Interviewer: A glutamate near the end of the target's chain puts a negative charge on a largely uncharged face of beta sheet. The target is a bacterial DUF503 domain-containing protein: MFTGICRLDLMLHGSGSLKDKRRILKSIIEKLKNRYNVSVAEVGSNDKWQTASIGVSTVSNSRLQTDRVLDAVIRFVETDVRVEITYCHRETI

The starting design is a 68-residue helical minibinder: SPIDEFLEHLRAALMQVFGLSPDAAEEIIEELKEMLEEEGGNLDEEQLKAIPKLLIALVERRLRRRSQ

Modelled complex:
Amino acid sequence: MFTGICRLDLMLHGSGSLKDKRRILKSIIEKLKNRYNVSVAEVGSNDKWQTASIGVSTVSNSRLQTDRVLDAVIRFVETDVRVEITYCHRETI
Amino acid sequence: SPIDEFLEHLRAALMQVFGLSPDAAEEIIEELKEMLEEEGGNLDEEQLKAIPKLLIALVERRLRRRSQ
């Protein structure tokens, strides 16, 4: 059993309010859940509508597969024009 | 034990990845340990899916901004 965890810190370029932030994050989170075998939530709240952090967790019987899922999640988020990844930290255990 | 080694590594990773305090990380580890011991050390596919879901929920709760 190999567990992957990841934190992505995001700048939300299209956000003009907390309502916009929630909408953009919900969209990204739901797309990730629908495409990958992952658990995802917003982690580390702040009052700024321009930034957010999301946490990702996944498990598989293969370290290689677990790493590939985290890689795919990061690439998927990187291609979303509404956000920019400003920091990424990941571990596979 | 293999489970104890996994949980020790996970505790350290939670602190490094999410910036959790040692106390917050330990609380998450204790809840995961309790779940794993309740299952008797046998994990089927449904229980394997539960670990990442519970983990993220616990991390989210510990990092949630207090609003009062």
């Amino acid at each position: 059993m190999f567990t992957g965890i990841c934190r992505l810190d995001l700048m939300l370029h299209g956000s003009g309010s907390l309502k916009d932030k929630r909408r953009i994050l919900k969209s990204i989170i739901e797309k990730l859940k629908n495409r990958y075998n992952v658990s995802v939530a917003e982690v580390g709240s702040n009052d700024k509508w321009q930034t957010a952090s999301i946490g990702v967790s996944t498990v598989s019987n293969s370290r290689l597969q677990t790493d590939r899922v985290l890689d795919a999640v990061i690439r998927f988020v990187e291609t979303d024009v509404r956000v920019e990844i400003t920091y990424c930290h990941r571990e596979t255990i | 034990s293999p489970i104890d080694e996994f949980l020790e590594h996970l505790r350290a990773a939670l602190m490094q990845v999410f910036g959790l305090s040692p106390d917050a990380a330990e609380e998450i580890i204790e809840e995961l340990k309790e779940m794993l011991e309740e299952e008797g050390g046998n994990l089927d596919e449904e229980q394997l899916k539960a670990i990442p879901k519970l983990l993220i929920a616990l991390v989210e709760r510990r990092l949630r901004r207090r609003s009062q």

How do they meet?

Designer: The binder's first and third helices lie against that sheet, with the first touching the glutamate, target E91. All structures here are computed, and every verdict on binding is a prediction from a modeled interface, not a measurement.

Interviewer: Each step makes swaps in the current lead, initially the starting design. What does A13D+E60Q do?

Designer: Predicted binding is weaker. Binder A13 rests against target E91 and I93, and aspartate there brings like charges together. Q60 trades contact with target A41 for a hydrogen bond to the E42 backbone. Repulsion is plausible, but the swaps aren't tested separately.

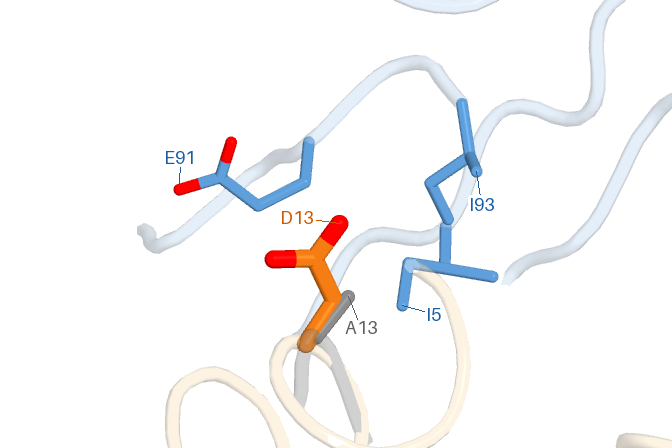
A13D beside target I5, E91 and I93, with the old side chain gray, the new one orange and the target blue. Only one of the repeated predictions is pictured each time, with dashes for its possible hydrogen bonds; some don't hold up in repeat predictions, and the text doesn't count them.

Interviewer: And A13F?

Designer: It ranks worse. The ring reaches target I5 and H89, but binder Q16 loses its hydrogen bond to H89, and V17 loses I5 and C6. The extra bulk seems to displace its neighbors.

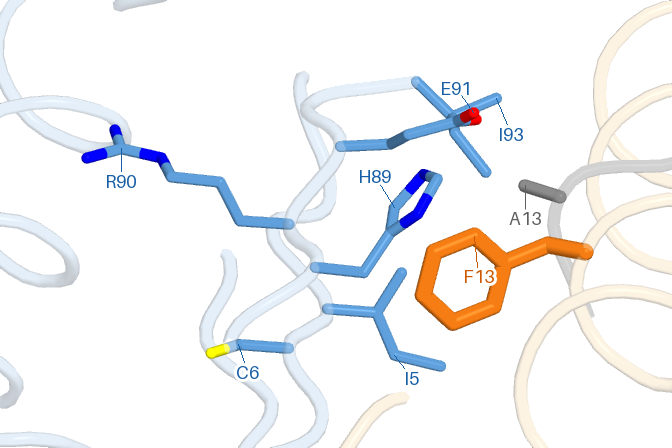
A13F with target I5, H89, E91 and I93.

Interviewer: What about A13S?

Designer: It is predicted to be tolerated, without displacing the lead. Serine keeps alanine's contacts with target E91 and I93, suggesting that a small, uncharged side chain suits this spot.

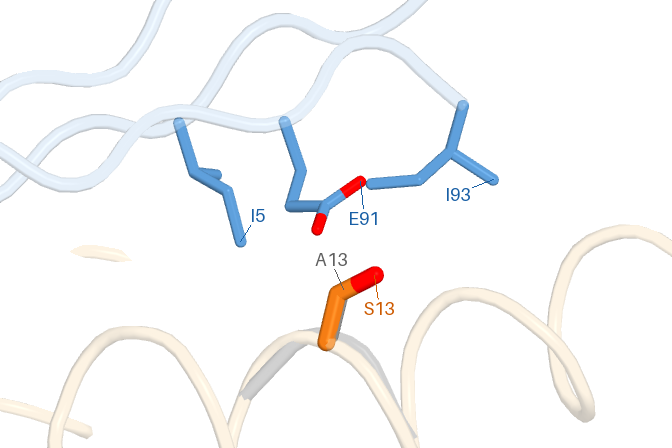
A13S with target I5, E91 and I93.

Interviewer: On the third helix, how does K53R+I56L fare?

Designer: The pair is expected to hurt. R53 preserves the backbone hydrogen bond to target S39, but L56 loses isoleucine's contact with target A41, as does binder E60. Leucine's different branching may fit the sheet less well, though arginine could contribute.

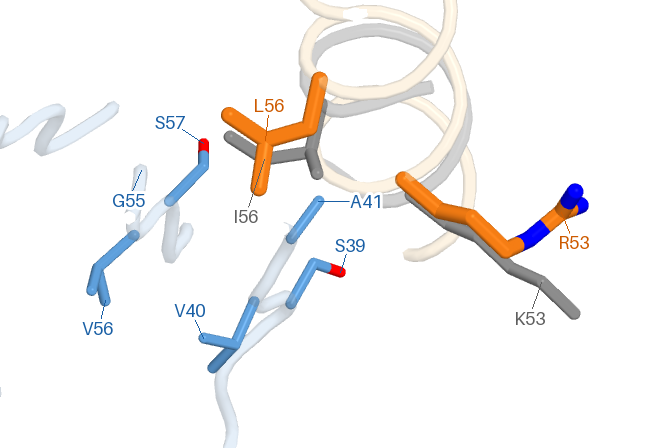
I56L and K53R with target S39, V40, A41 and G55 to S57.

Interviewer: What happens with V17F+L48T?

Designer: Predicted binding is far weaker, and no reliable bound arrangement emerges. Binder V17 normally nestles among target I5, C6, R7, H89 and E91, with a backbone hydrogen bond to R7, while L48 touches M1. A ring may overfill valine's space, but either swap could be responsible.

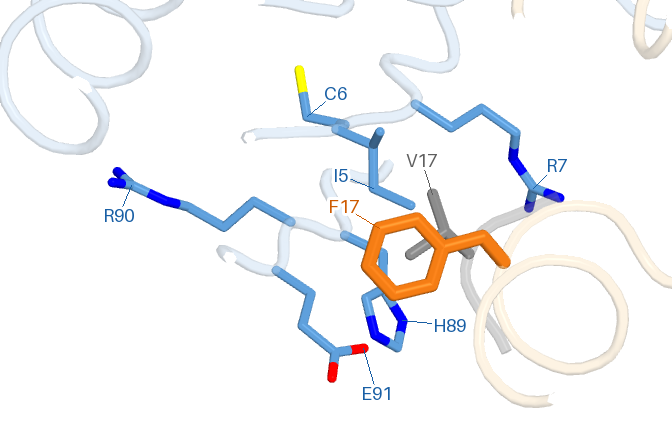
V17F at target I5, C6, R7, H89 and E91.

Interviewer: And L55F?

Designer: It is predicted to be very damaging. Binder L55 only grazes target T3, I5 and S57. Phenylalanine presses on I5, while binder A13 loses target I93 and I51 loses M1. Despite some new contacts elsewhere, the ring may wedge the helices out of place.

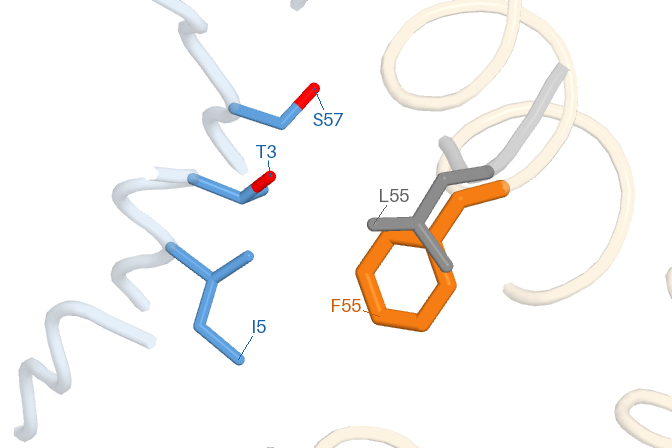
L55F with target T3, I5 and S57.

Interviewer: Does H9M change anything?

Designer: Predicted binding holds level. Methionine leans on target I93, which histidine only brushes, and binder L10 reaches it too. That extra nonpolar contact brings no evident gain, so H9 stays.

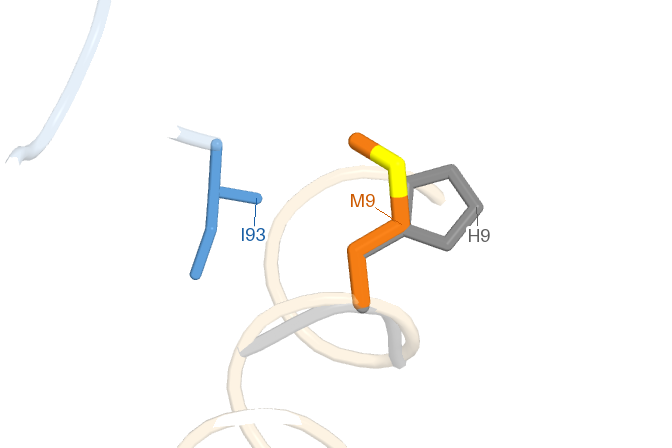
H9M beside target I93.

Interviewer: How about V17W?

Designer: It ranks far worse, with no dependable placement on the target. This swap stands alone, and the likely explanation is that tryptophan cannot fit valine's space between target I5, R7 and H89.

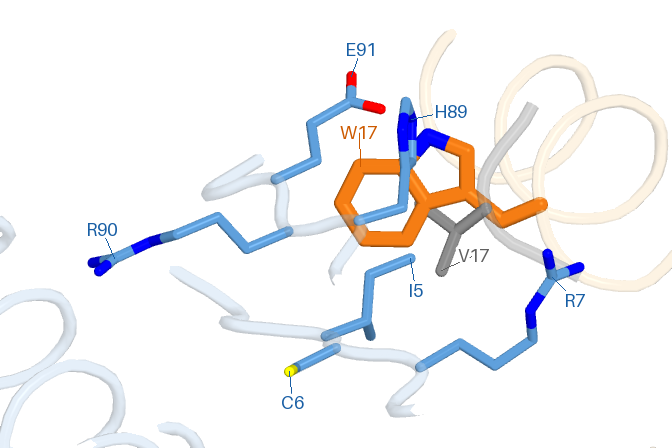
V17W at target I5, C6, R7, H89 and E91.

Interviewer: What comes of L55M+E60R?

Designer: Together they are predicted to diminish binding sharply. M55 presses on target I5, as phenylalanine does, while binder F18 loses I5 and A13 loses I93. R60 merely skims target A41 and E42, forming no salt bridge. Crowding at 55 is plausible but isn't isolated here.

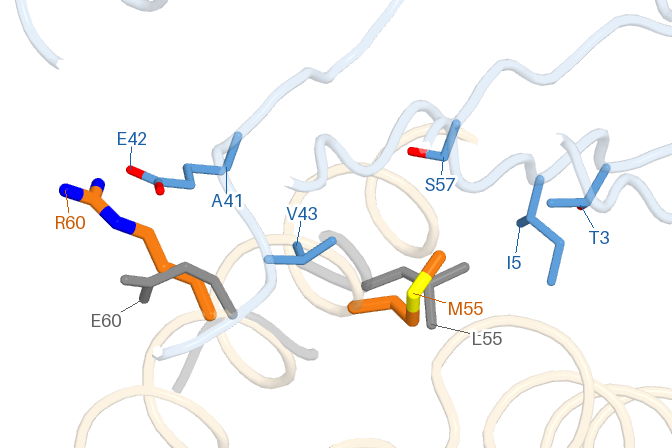
E60R and L55M with target T3, I5, A41, E42 and S57.

Interviewer: And V17Q?

Designer: It is expected to hurt badly, and again the binder finds no convincing position. Glutamine is longer and more polar than valine, probably a poor match for a snug site beside target I5 and C6.

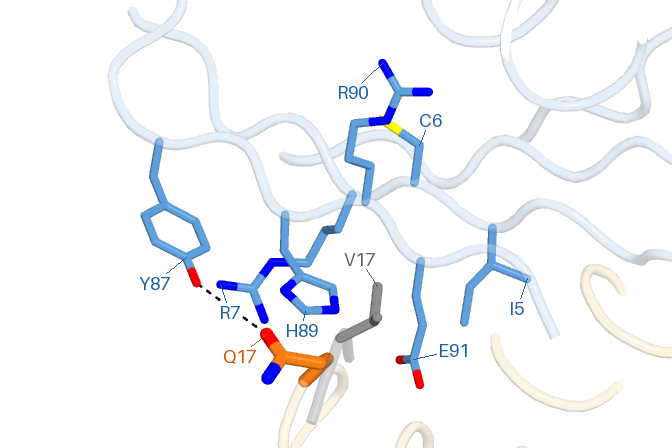
V17Q at target I5, C6, R7, H89 and E91.

Interviewer: What does Q16R+L48R do?

Designer: Predicted binding is stronger, and this becomes the current lead. R16 keeps the backbone hydrogen bond to target H89 and adds a salt bridge with E91. R48 touches target M1, as leucine does. The charge pairing is the likelier cause, though the credit belongs to the pair.

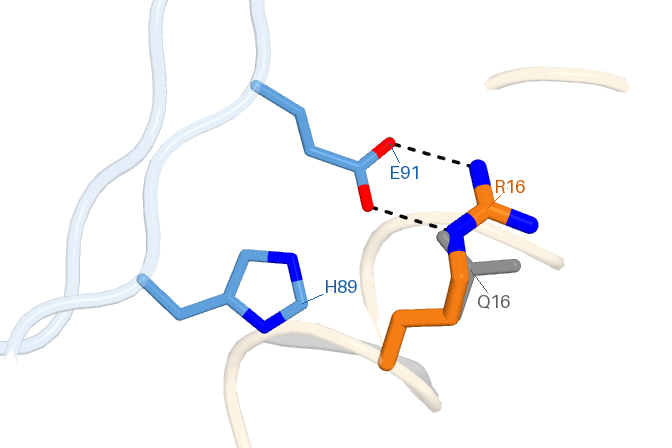
Q16R with target H89 and E91.

Interviewer: With those arginines in place, what about F6H?

Designer: It is predicted to be advantageous and is carried forward. Histidine retains phenylalanine's contacts with target M1 and I93, adds F2, and hydrogen-bonds to T3. A polar ring can satisfy threonine's hydroxyl, which may outweigh some contacts lost by binder R48 and I56.

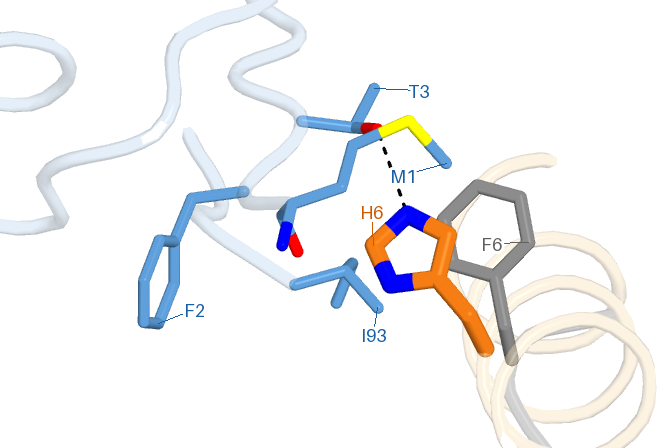
F6H with target M1, F2, T3 and I93.

Interviewer: How does F18V+L63E compare?

Designer: It ranks much worse. Binder F18 covers target I5, C6, R7 and G55, whereas valine has only a backbone hydrogen bond to R7. E63 leaves leucine's partner, target V43, for G44. Both swaps remove hydrophobic packing, so either or both may explain the drop.

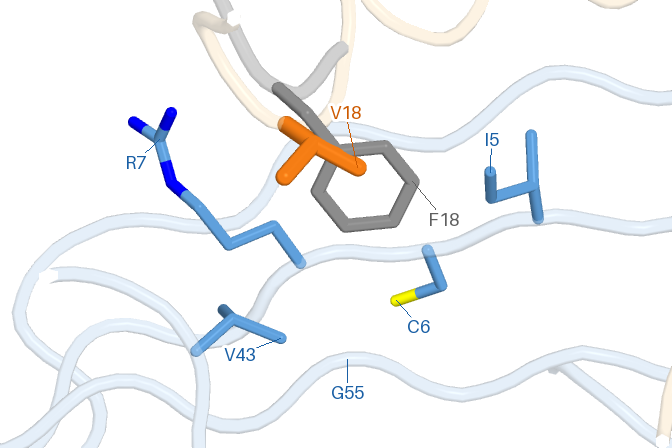
F18V with target I5, C6, R7, V43 and G55.

Interviewer: And L55V?

Designer: Predicted binding is essentially unchanged, and the lead keeps leucine. Valine makes no lasting target contact, while neighboring contacts come and go. Position 55 apparently accepts shrinking more readily than reaching toward target I5.

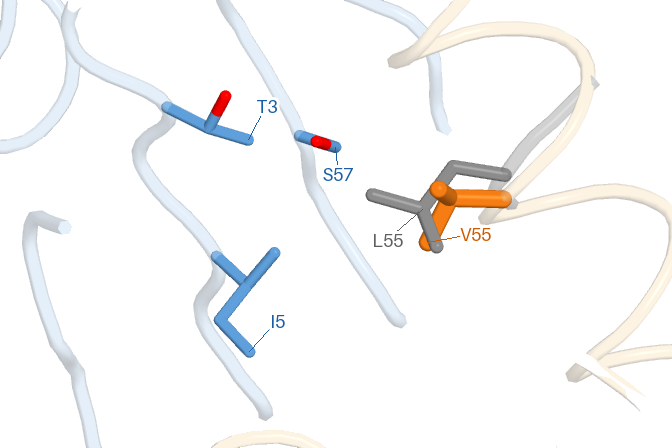
L55V with target T3, I5 and S57.

Interviewer: What about V17E?

Designer: It is predicted to diminish binding greatly. Glutamate hydrogen-bonds to target H89 but sits near the like charge of E91. Binder R16 loses its own bond to H89, and F18 loses I5 and C6. Repulsion may contribute, but every replacement tried here is larger than valine, so size could be the common problem.

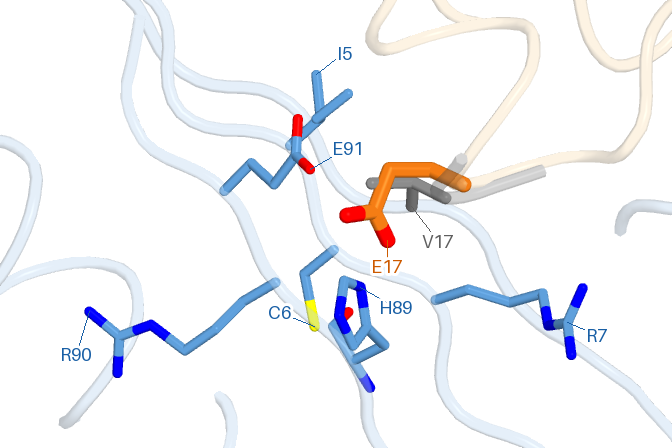
V17E with target I5, C6, R7, H89 and E91.

Interviewer: How does P52A fare?

Designer: It is expected to help, and it joins the current lead. Alanine keeps proline's contacts with target S57, T58 and V59, including the backbone hydrogen bond to S57, while binder R48 now reaches target S60 and N61. The local contacts don't explain the gain, but removing proline may let the helix settle better.

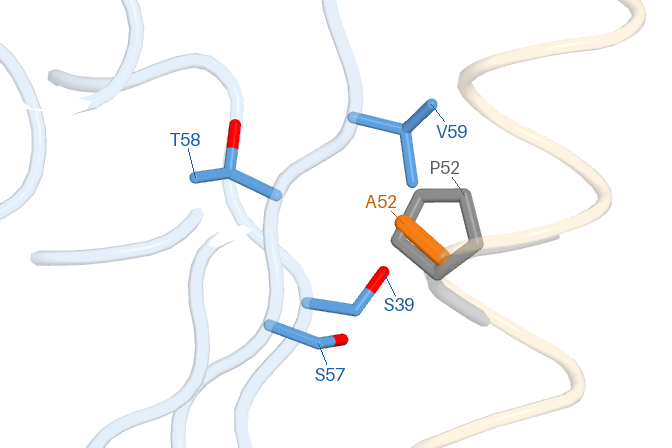
P52A with target S39, S57, T58 and V59.

Interviewer: And H9K?

Designer: It ranks about the same and isn't kept. Lysine lies against target I93 more than histidine does, but as with methionine, that contact seems to matter little.

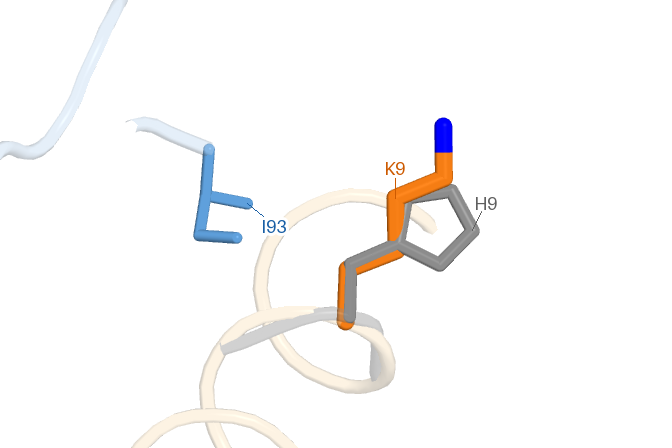
H9K beside target I93.

Interviewer: What does P22E+E46S do?

Designer: The pair is predicted to be tolerated, leaving the lead as it is. These positions, on the binder's second and third helices, have no sustained target contact before or after, which fits the lack of effect.

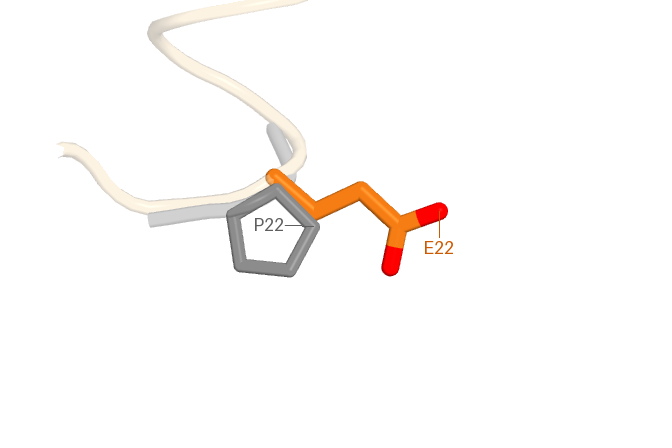
P22E, with no target residue close enough to draw.

Interviewer: And I51M+E60K?

Designer: Predicted binding barely moves, so neither is kept. M51 settles against target M1 and V59, which isoleucine only grazes. K60 loosens the contact with A41 and makes no salt bridge to E42. Both swaps could be neutral, or their effects could cancel.

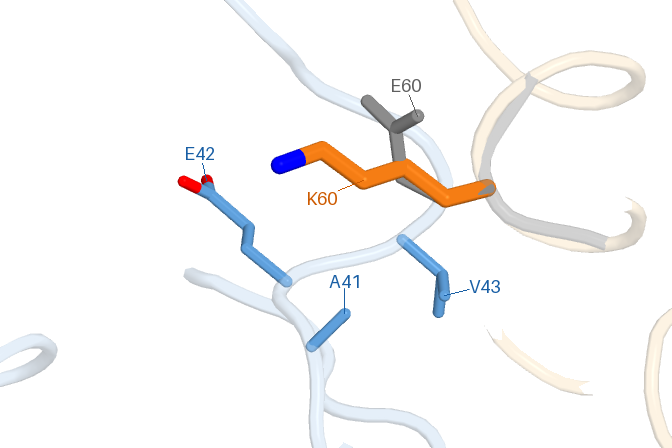
E60K with target A41, E42 and V43.

Interviewer: Which design comes out best overall?

Designer: The one carrying F6H+Q16R+L48R+P52A. It ranks far better than the start, with a confidently predicted interface: SPIDEHLEHLRAALMRVFGLSPDAAEEIIEELKEMLEEEGGNLDEEQRKAIAKLLIALVERRLRRRSQ

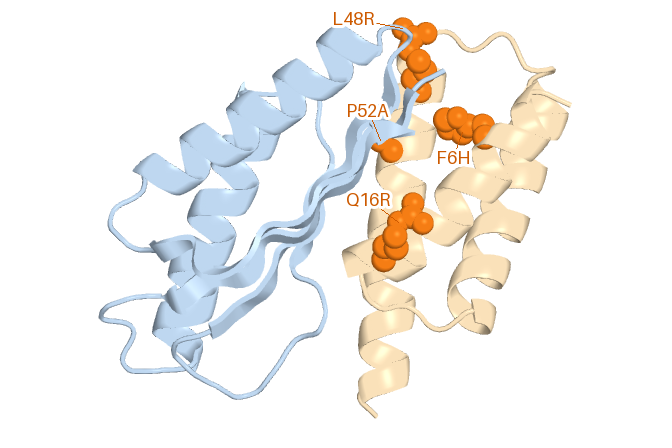
The final complex, with the target pale blue, the binder pale orange and side chains that differ from the start as orange spheres.

Interviewer: So what does this target want from a binder?

Designer: The predictions favor closely fitted side chains across the sheet. Keep binder V17 among target I5, R7 and H89. Keep F18 over I5 and G55, I56 across S39 to A41 and G55 to S57, and L63 on V43, though the evidence for those comes from paired swaps. Position 13 suits something small and uncharged, and 52 prefers alanine to proline.

Around that core, they favor polar partners: histidine at binder 6 for target T3, and arginine at 16 for E91, introduced together with R48. Avoid larger residues at 17, aromatic bulk at 13 or 55, and probably negative charge near target E91. Extra contact at binder 9 offers no predicted gain.